# Designing a minibinder against a gp6-like connector protein

The surface our binder covers is made of helices and neighbouring loops, with charged side chains scattered among nonpolar ones. It belongs to a phage gp6-like head-tail connector protein from Rhizobium rhizogenes.

Target sequence: MLDPIDLVTLEAAKRRLRILHDDEDDSIQDMVTEASAAIIDYVKLDDDELAALSGIQQHTARLACLNLVKWLYNDKDGQLGVKVASGYLPESVTMGLHRIRMPALA

The starting minibinder, 84 residues long: SKRKALLEIINELQKLIKEGKIKNPEDVKIEDVEKILKKYKKEFKELLNIDFNDPDDIQDNIQILAAVAIDWDFYKEYYLKKYP

Predicted complex (target, then binder):
Amino acid sequence: MLDPIDLVTLEAAKRRLRILHDDEDDSIQDMVTEASAAIIDYVKLDDDELAALSGIQQHTARLACLNLVKWLYNDKDGQLGVKVASGYLPESVTMGLHRIRMPALA
Amino acid sequence: SKRKALLEIINELQKLIKEGKIKNPEDVKIEDVEKILKKYKKEFKELLNIDFNDPDDIQDNIQILAAVAIDWDFYKEYYLKKYP
Repeated sequence: MLDPIDLVTLEAAKRRLRILHDDEDDSIQDMVTEASAAIIDYVKLDDDELAALSGIQQHTARLACLNLVKWLYNDKDGQLGVKVASGYLPESVTMGLHRIRMPALA
Repeated sequence: SKRKALLEIINELQKLIKEGKIKNPEDVKIEDVEKILKKYKKEFKELLNIDFNDPDDIQDNIQILAAVAIDWDFYKEYYLKKYP
């Protein structure tokens, strides 16, 4: 069963990690799902609002997701995974997301 | 300082945007900003945790910076407060 929203595909994540085998597919997919959920939670947008983002904003969200997947994949002690579960995102993940999170009023 | 590093790379990216060399974040190339990245290697490692041994990581992070540069009018106040 596919998760409701993944910001990047499993294949894109594997390509970024330079993984050519399928042995870790379930684990990497879990990281994609976790990273996607964390970013969507951070920006606090529903599906319609996510779809309405500009191409640049959507690109930035996908890069943030890949960045977080890379962080999670390299997280040997699980310390980042614990922090992400509590709502922490590294600054490299959030740098481009502030515009999405705080849309202009006016 | 983090502020100085951020401002220098944003200014360079905005120059490239004005010249038409960058229209979207993916247009940026590592060689466009390589000197600034090397000048402020410590600062960019602290700001973005860039792995300078991984060209894909460098590329992803400079594309995020390019996205910020494209919309700098929005981001300027936030980041200047954050890195005084």

Every structure and binding effect here is computed, not measured. In each step, a script changes the binder and the variant is compared with the incumbent, the best design so far.

## Helix 3 and the target's charged patches

Step 1. Is the Lys82→Arg variant a tighter or a looser binder than the starting design?

Prediction: Neither; affinity is about the same. Both side chains reach from the end of helix 3 to form a salt bridge with target Glu91. Arginine adds some packing, to no clear benefit, and the starting design stays.

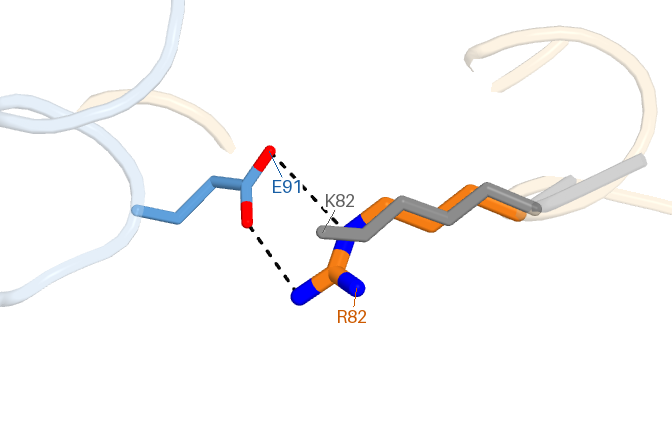
Lys82→Arg beside target Glu91, with the old side chain gray, the new one orange and target residues blue. Each close-up shows one of several predicted models, with close polar atoms joined by dashes; the text counts only contacts that most of the models share.

Step 2. How do Asp57→Met, Asp60→Ser and Lys82→Arg affect the thermodynamic favourability of binding?

Prediction: It goes up, and all three enter the incumbent. In helix 3, Met57 trades salt bridges with target Arg16 and Lys70 for packing on Lys70 and Trp71. Ser60 replaces a salt bridge to Arg16 with a hydrogen bond, and binder Asp54 loses its bridges to Arg16 and Arg18. Since Arg82 alone made little difference, the gain probably comes from position 57, 60 or both. Nonpolar contact may be worth more here than exposed charge pairs.

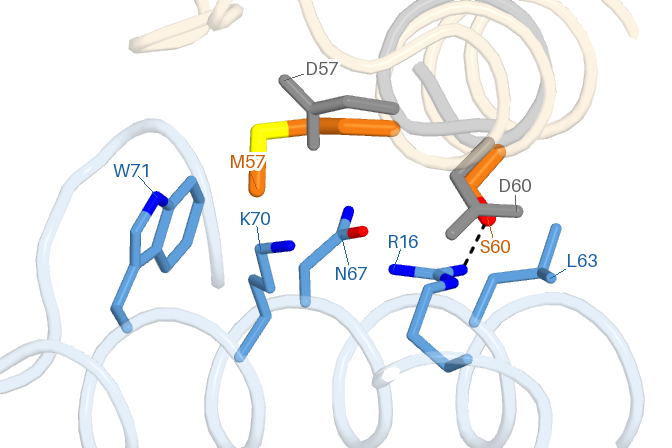
Asp57→Met and Asp60→Ser with target Arg16, Leu63, Asn67, Lys70 and Trp71.

Step 3. Would Glu26→Lys and Tyr75→Asn leave the binder binding any differently?

Prediction: Yes, more strongly, and both are kept. Loop position 26 rests on target His59 with either charge. In helix 3, Tyr75 hydrogen bonds to the backbone of target Gly96 and Arg99, whereas the smaller Asn75 only grazes His98 and Arg99. Binder Asp71 and Phe74 gain some packing, but the contacts do not readily explain the improvement.

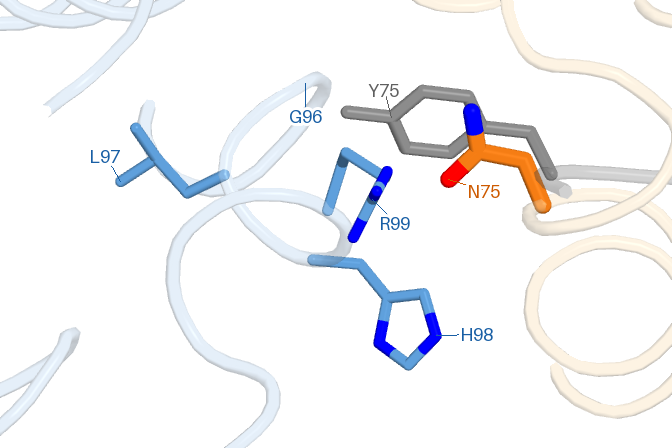
Tyr75→Asn near target Gly96, Leu97, His98 and Arg99.

Step 4. Consider Ile36→Val, Tyr78→Ile and Arg82→Lys. Do they raise, lower or preserve binding?

Prediction: They lower it, so none is kept. Position 36, in helix 2, makes no lasting target contact either way. Ile78, in helix 3, packs on target His98 as tyrosine does and adds Arg99. Lys82 leans on His98, where arginine brushes Glu91. Binder Phe74 loses its packing on target His98 and Met102, though no single change can be blamed.

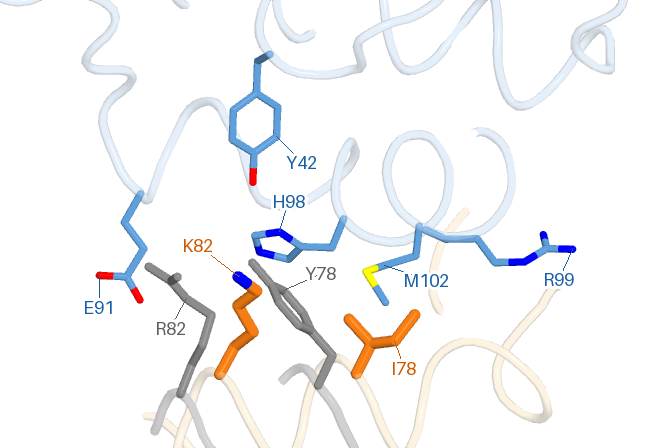
Tyr78→Ile and Arg82→Lys with target Tyr42, Glu91, His98, Arg99 and Met102.

## The loop after helix 2 and the target's central face

Step 5. What happens to affinity when Leu47→Lys and Asn49→Asp are introduced?

Prediction: Affinity rises, and the incumbent takes both. Position 47, in helix 2, is peripheral before and after. In the following loop, Asn49 lies against target Trp71, but Asp49 packs on Pro90 and Glu91 and hydrogen bonds to the Glu91 backbone. The binder's backbone at 48 and 49 also bonds to target Ser92. A short carboxylate is a good acceptor for backbone amides, so this network is a plausible source of the gain.

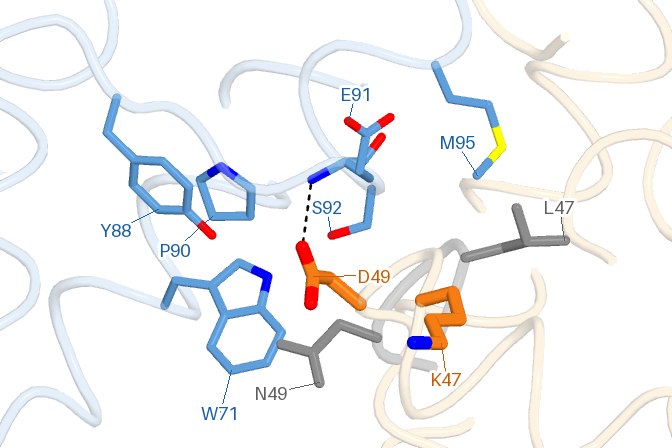
Asn49→Asp and Leu47→Lys with target Trp71, Tyr88, Pro90, Glu91, Ser92 and Met95.

Step 6. With Met57→Asp and Gln63→Glu, is the binder tighter or looser?

Prediction: Much looser, and the incumbent stands. Asp57 recovers its salt bridges to target Arg16 and Lys70 but gives up Trp71. Glu63, also in helix 3, keeps glutamine's contacts with target His59 and Leu63, though a charge may be costly beside that leucine. Binder Leu48 and Asp49 also lose hydrogen bonds made in step 5.

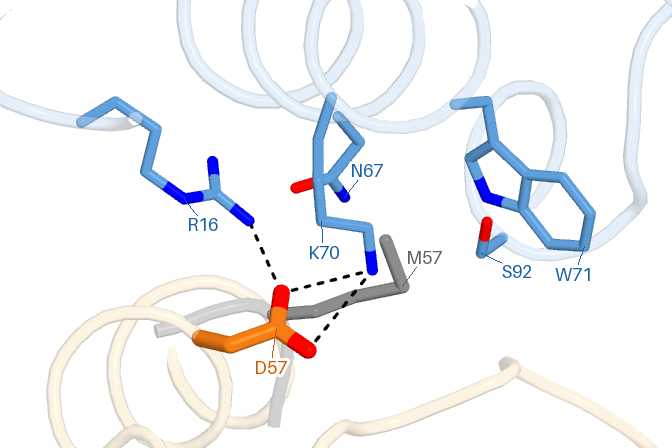
Met57→Asp among target Arg16, Asn67, Lys70, Trp71 and Ser92.

## The far end of helix 3

Step 7. How does Tyr78→Ile affect the favourability of binding?

Prediction: It goes up, and Ile78 is carried forward. Tyr78 now reaches the backbone of target Met102 and Ala104. Isoleucine gives up those hydrogen bonds but keeps the packing on His98 and Arg99, while binder Leu48 and Tyr83 gain contact with target Glu91. A compact side chain may let its neighbours settle closer. The setback in step 4 therefore probably reflects the accompanying changes or the earlier background.

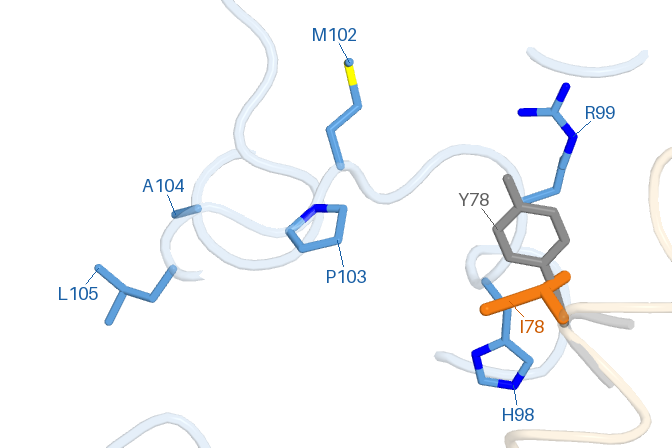
Tyr78→Ile beside target His98, Arg99 and Met102 through Leu105.

Step 8. Would Asn75→Tyr and Arg82→Lys alter binding?

Prediction: Yes, it becomes far weaker, and both are dropped. Asn75 simply packs on target Arg99, while tyrosine restores the backbone hydrogen bonds to Gly96 and Arg99. Lys82 loses the Glu91 salt bridge and His98 packing, and binder Leu6 and Leu48 come off target Met95. The bulky ring may shift the binder, or arginine may matter more than it did in step 1.

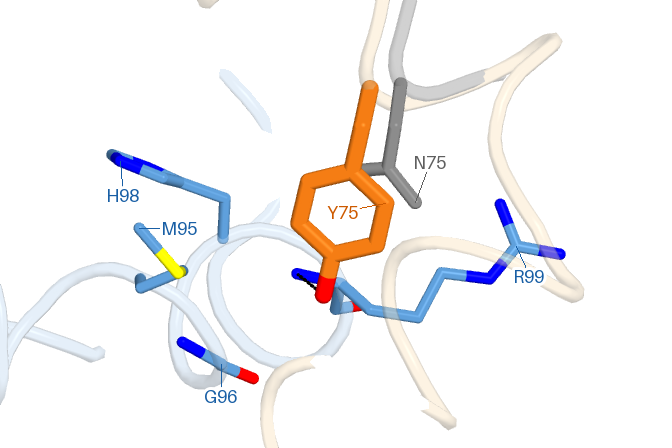
Asn75→Tyr with target Met95, Gly96, His98 and Arg99, the old binder overlaid on the new pose.

## Around the target's Trp71 and Met95

Step 9. Consider Leu48→Lys, Asp49→Leu and Ser60→Trp. Is binding raised, lowered or preserved?

Prediction: Sharply lowered, so the incumbent remains. The variant has no reliable docked structure, which leaves only inference. Lysine brings charge to where Leu48 meets target Met95, leucine cannot make Asp49's side-chain hydrogen bond, and tryptophan may crowd the spot where Ser60 meets target Leu63.

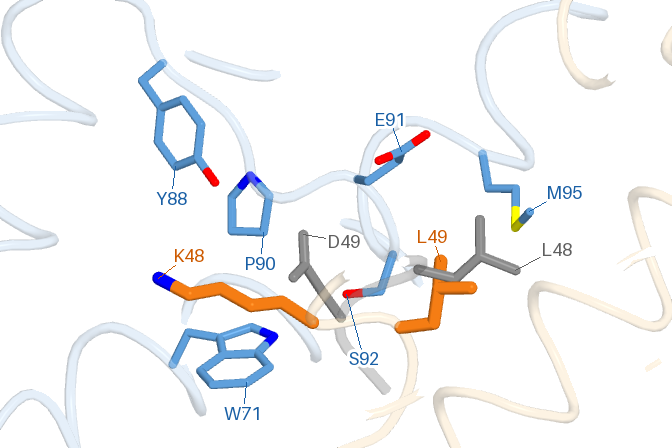
Asp49→Leu and Leu48→Lys near target Trp71, Tyr88, Pro90, Glu91, Ser92 and Met95.

Step 10. What happens to affinity with Met57→Gln, Val68→Ala and Arg82→Tyr?

Prediction: It falls steeply, and none is adopted. The new placement is too uncertain to read contacts from. Glutamine is a more polar partner for target Trp71, and tyrosine cannot form a salt bridge with Glu91. Val68, in helix 3, has no persistent target contact but may support the binder's fold.

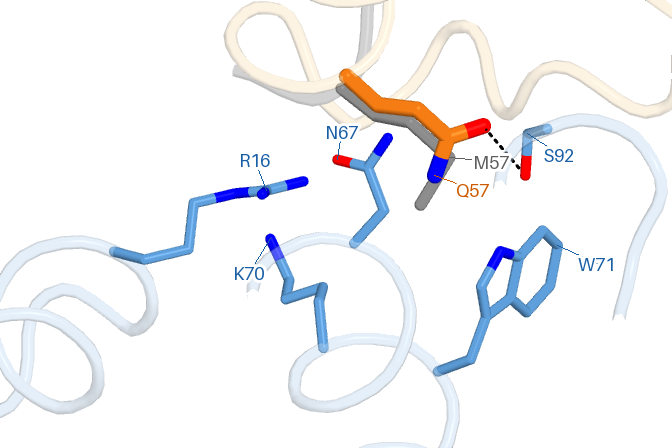
Met57→Gln with target Arg16, Asn67, Lys70, Trp71 and Ser92.

Step 11. Is the variant with Lys26→Gln and Leu48→Ile tighter or looser?

Prediction: Far looser, and it is set aside. Gln26 still packs on target His59. Ile48 keeps its contacts with target Glu91 and Ser92 but loses Met95, as does binder Leu6 in helix 1. Isoleucine branches closer to the backbone than leucine, so shape may matter here as well as hydrophobicity.

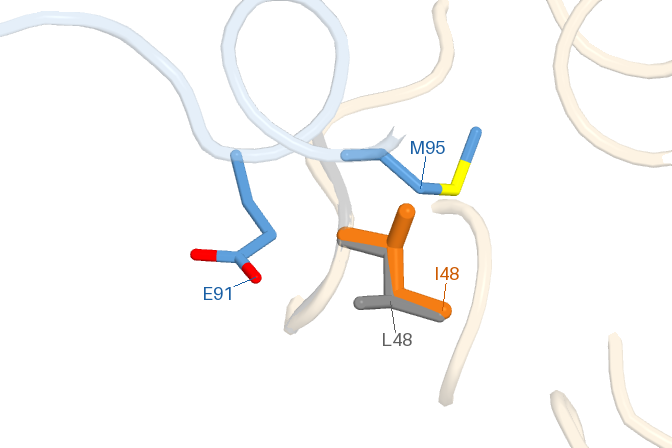
Leu48→Ile beside target Glu91 and Met95.

Step 12. How do Lys47→Leu, Asp49→Asn and Ile78→Glu affect the favourability of binding?

Prediction: It goes down a long way, leaving the incumbent in place. Leu47 gains packing on target Met95, and Glu78 still lies against His98 and Arg99. Asn49, however, leaves Pro90, Glu91 and Ser92 and only skims Trp71, while binder Leu48 loses its backbone bond to Ser92. This fits an anchoring role for Asp49 without isolating it.

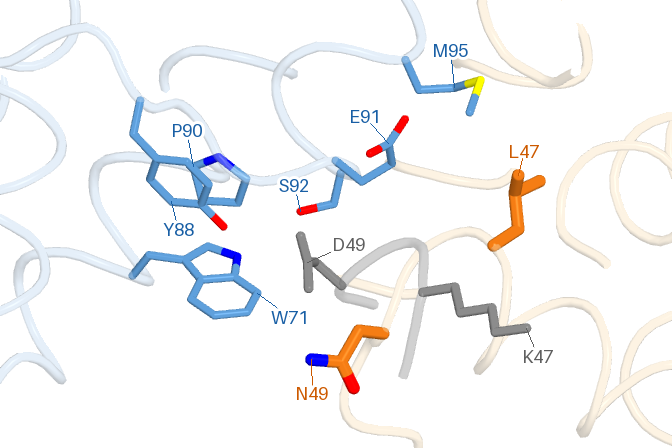
Asp49→Asn and Lys47→Leu with target Trp71, Tyr88, Pro90, Glu91, Ser92 and Met95.

## The target helix carrying Ile56 and His59

Step 13. Would Pro25→Gln, Gln63→Glu and Tyr83→Arg make any difference to binding?

Prediction: Yes, it is much weaker, and all are discarded. Loop residue Gln25 keeps proline's contact with target Ile56 and adds His59 and a hydrogen bond to Thr60. Glu63 again preserves glutamine's contacts. Near the binder's tip, Arg83 abandons the packing and hydrogen bonds that tyrosine makes with target Glu91 and His98, and binder Arg82 loses its salt bridge. Those losses may outweigh the additions.

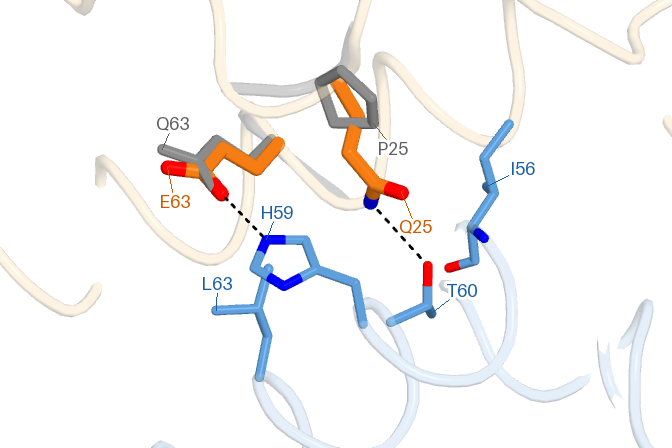
Pro25→Gln and Gln63→Glu along target Ile56, His59, Thr60 and Leu63.

Step 14. Consider Ala67→Met. Does it raise, lower or preserve binding?

Prediction: It lowers it, so alanine stays. From helix 3, Ala67 lightly touches target Ile56 and Thr60. Methionine also brushes His59 and Arg99 but packs firmly on nothing, while binder Pro25 and Lys26 lose Ile56 and His59. The longer side chain seems to act as a wedge.

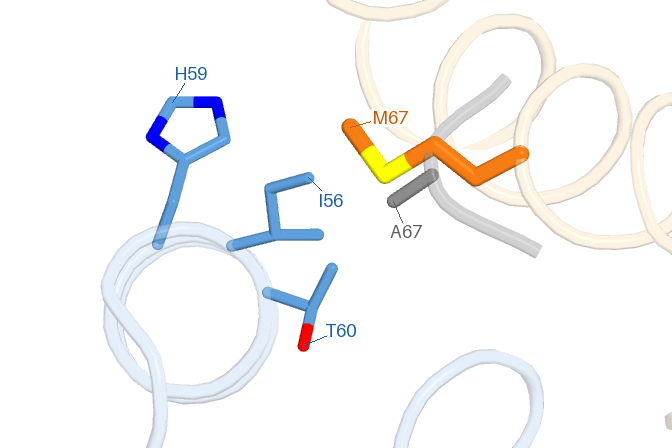
Ala67→Met facing target Ile56, His59 and Thr60.

## The rim and the binder's loops

Step 15. What happens to affinity when Asp56→Thr and Phe74→Tyr are introduced?

Prediction: It drops heavily, and neither is retained. No dependable complex emerges. At the start of helix 3, Asp56 packs on target Arg16 and pairs with Arg18, a salt bridge threonine cannot make. Phe74, further along, has only marginal contact with target Arg99, so the lost charge is the more obvious suspect.

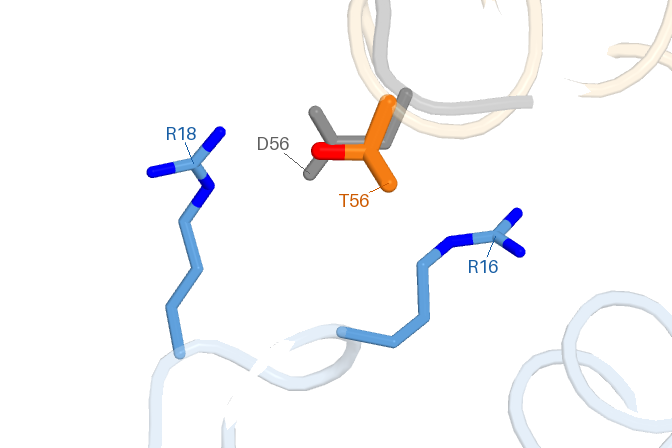
Asp56→Thr near target Arg16 and Arg18, the variant overlaid on the earlier pose.

Step 16. Do Lys26→Gly and Ile50→Lys give a tighter or a looser binder?

Prediction: A much looser one, with no trustworthy pose, so the incumbent holds. Glycine removes the side chain resting on target His59 and may loosen its loop. Ile50 only grazes target Ser92 and Met95, but a charge there could disturb the loop carrying binder Asp49.

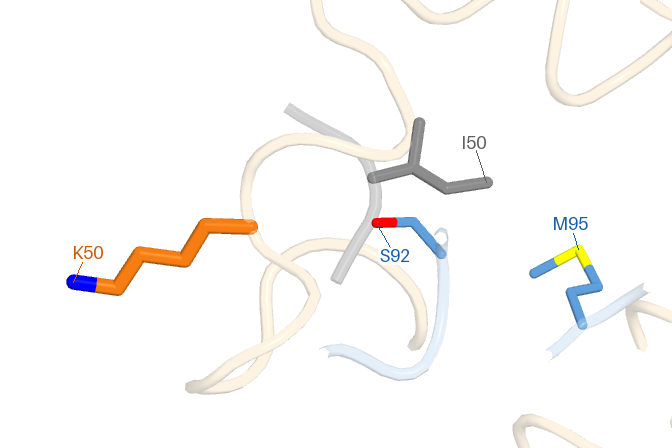
Ile50→Lys near target Ser92 and Met95, the variant overlaid on the earlier pose.

Step 17. How do Asp49→Glu and Tyr79→Phe affect the favourability of binding?

Prediction: It goes down sharply, and both are rejected. The docking is uncertain, but each modest change threatens a hydrogen bond. Glutamate may overshoot the backbone of target Glu91, and phenylalanine lacks the hydroxyl with which Tyr79, in helix 3, bonds to the backbone of target Met95.

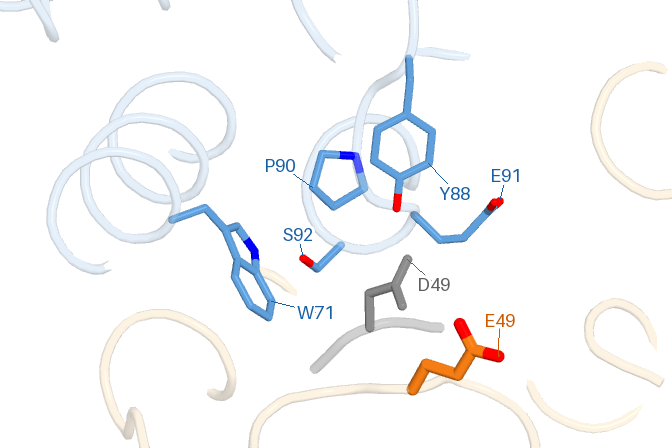
Asp49→Glu with target Trp71, Tyr88, Pro90, Glu91 and Ser92, the variant overlaid on the earlier pose.

Step 18. Would Leu6→Trp, Pro25→Trp and Asp49→Val leave binding any different?

Prediction: Yes, far weaker, and the incumbent is unchanged. The variant cannot be placed with confidence. Tryptophans may be too large where Leu6 meets target Met95 and Pro25 meets Ile56, and valine has no side-chain acceptor for the Glu91 backbone.

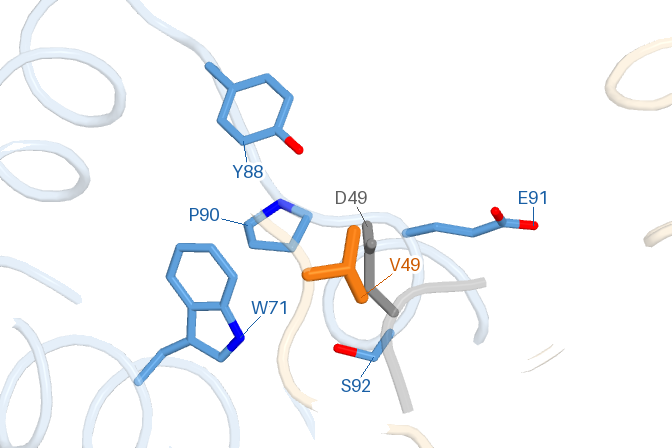
Asp49→Val near target Trp71, Tyr88, Pro90, Glu91 and Ser92.

## What this target wants

The best design is the incumbent from step 7, predicted to bind far better than the start and with a confidently modelled interface. It carries Glu26→Lys, Leu47→Lys, Asn49→Asp, Asp57→Met, Asp60→Ser, Tyr75→Asn, Tyr78→Ile and Lys82→Arg.

Final sequence: SKRKALLEIINELQKLIKEGKIKNPKDVKIEDVEKILKKYKKEFKEKLDIDFNDPDMIQSNIQILAAVAIDWDFNKEIYLKRYP

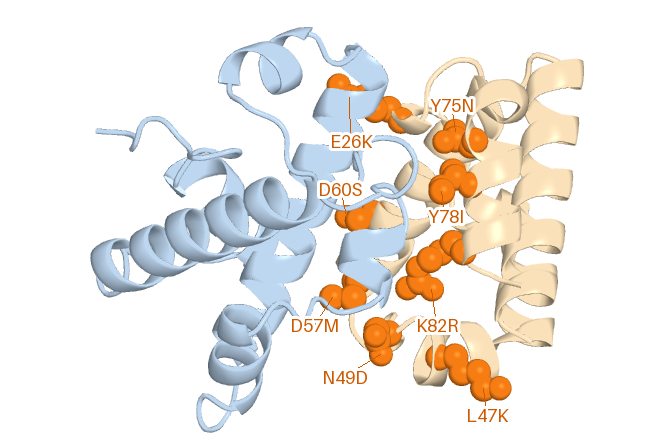
The final complex, target pale blue and binder pale orange, with side chains that differ from the start as orange spheres.

The predictions favor a nonpolar centre, with binder Leu6, Leu48, Ile64 and Leu65 around target Met95, and Met57 against target Trp71. Beside it, they favor precise polar anchors: binder Asp49 and Tyr79 bonding to the target backbone, Asn61 to target Asn67, and Gln63 to target His59. At the edges, they favor binder Asp56 paired with target Arg18, and binder Arg82 and Tyr83 against target Glu91 and His98.

They also favor modest side chains at binder positions 60, 67, 75 and 78. The things to avoid are added bulk there, acids at 57 and 63, and even conservative replacements of Leu48 or Asp49. Only Ile78 and Ala67 are supported by changes tested alone, so the other preferences are inferred from grouped changes and modelled contacts.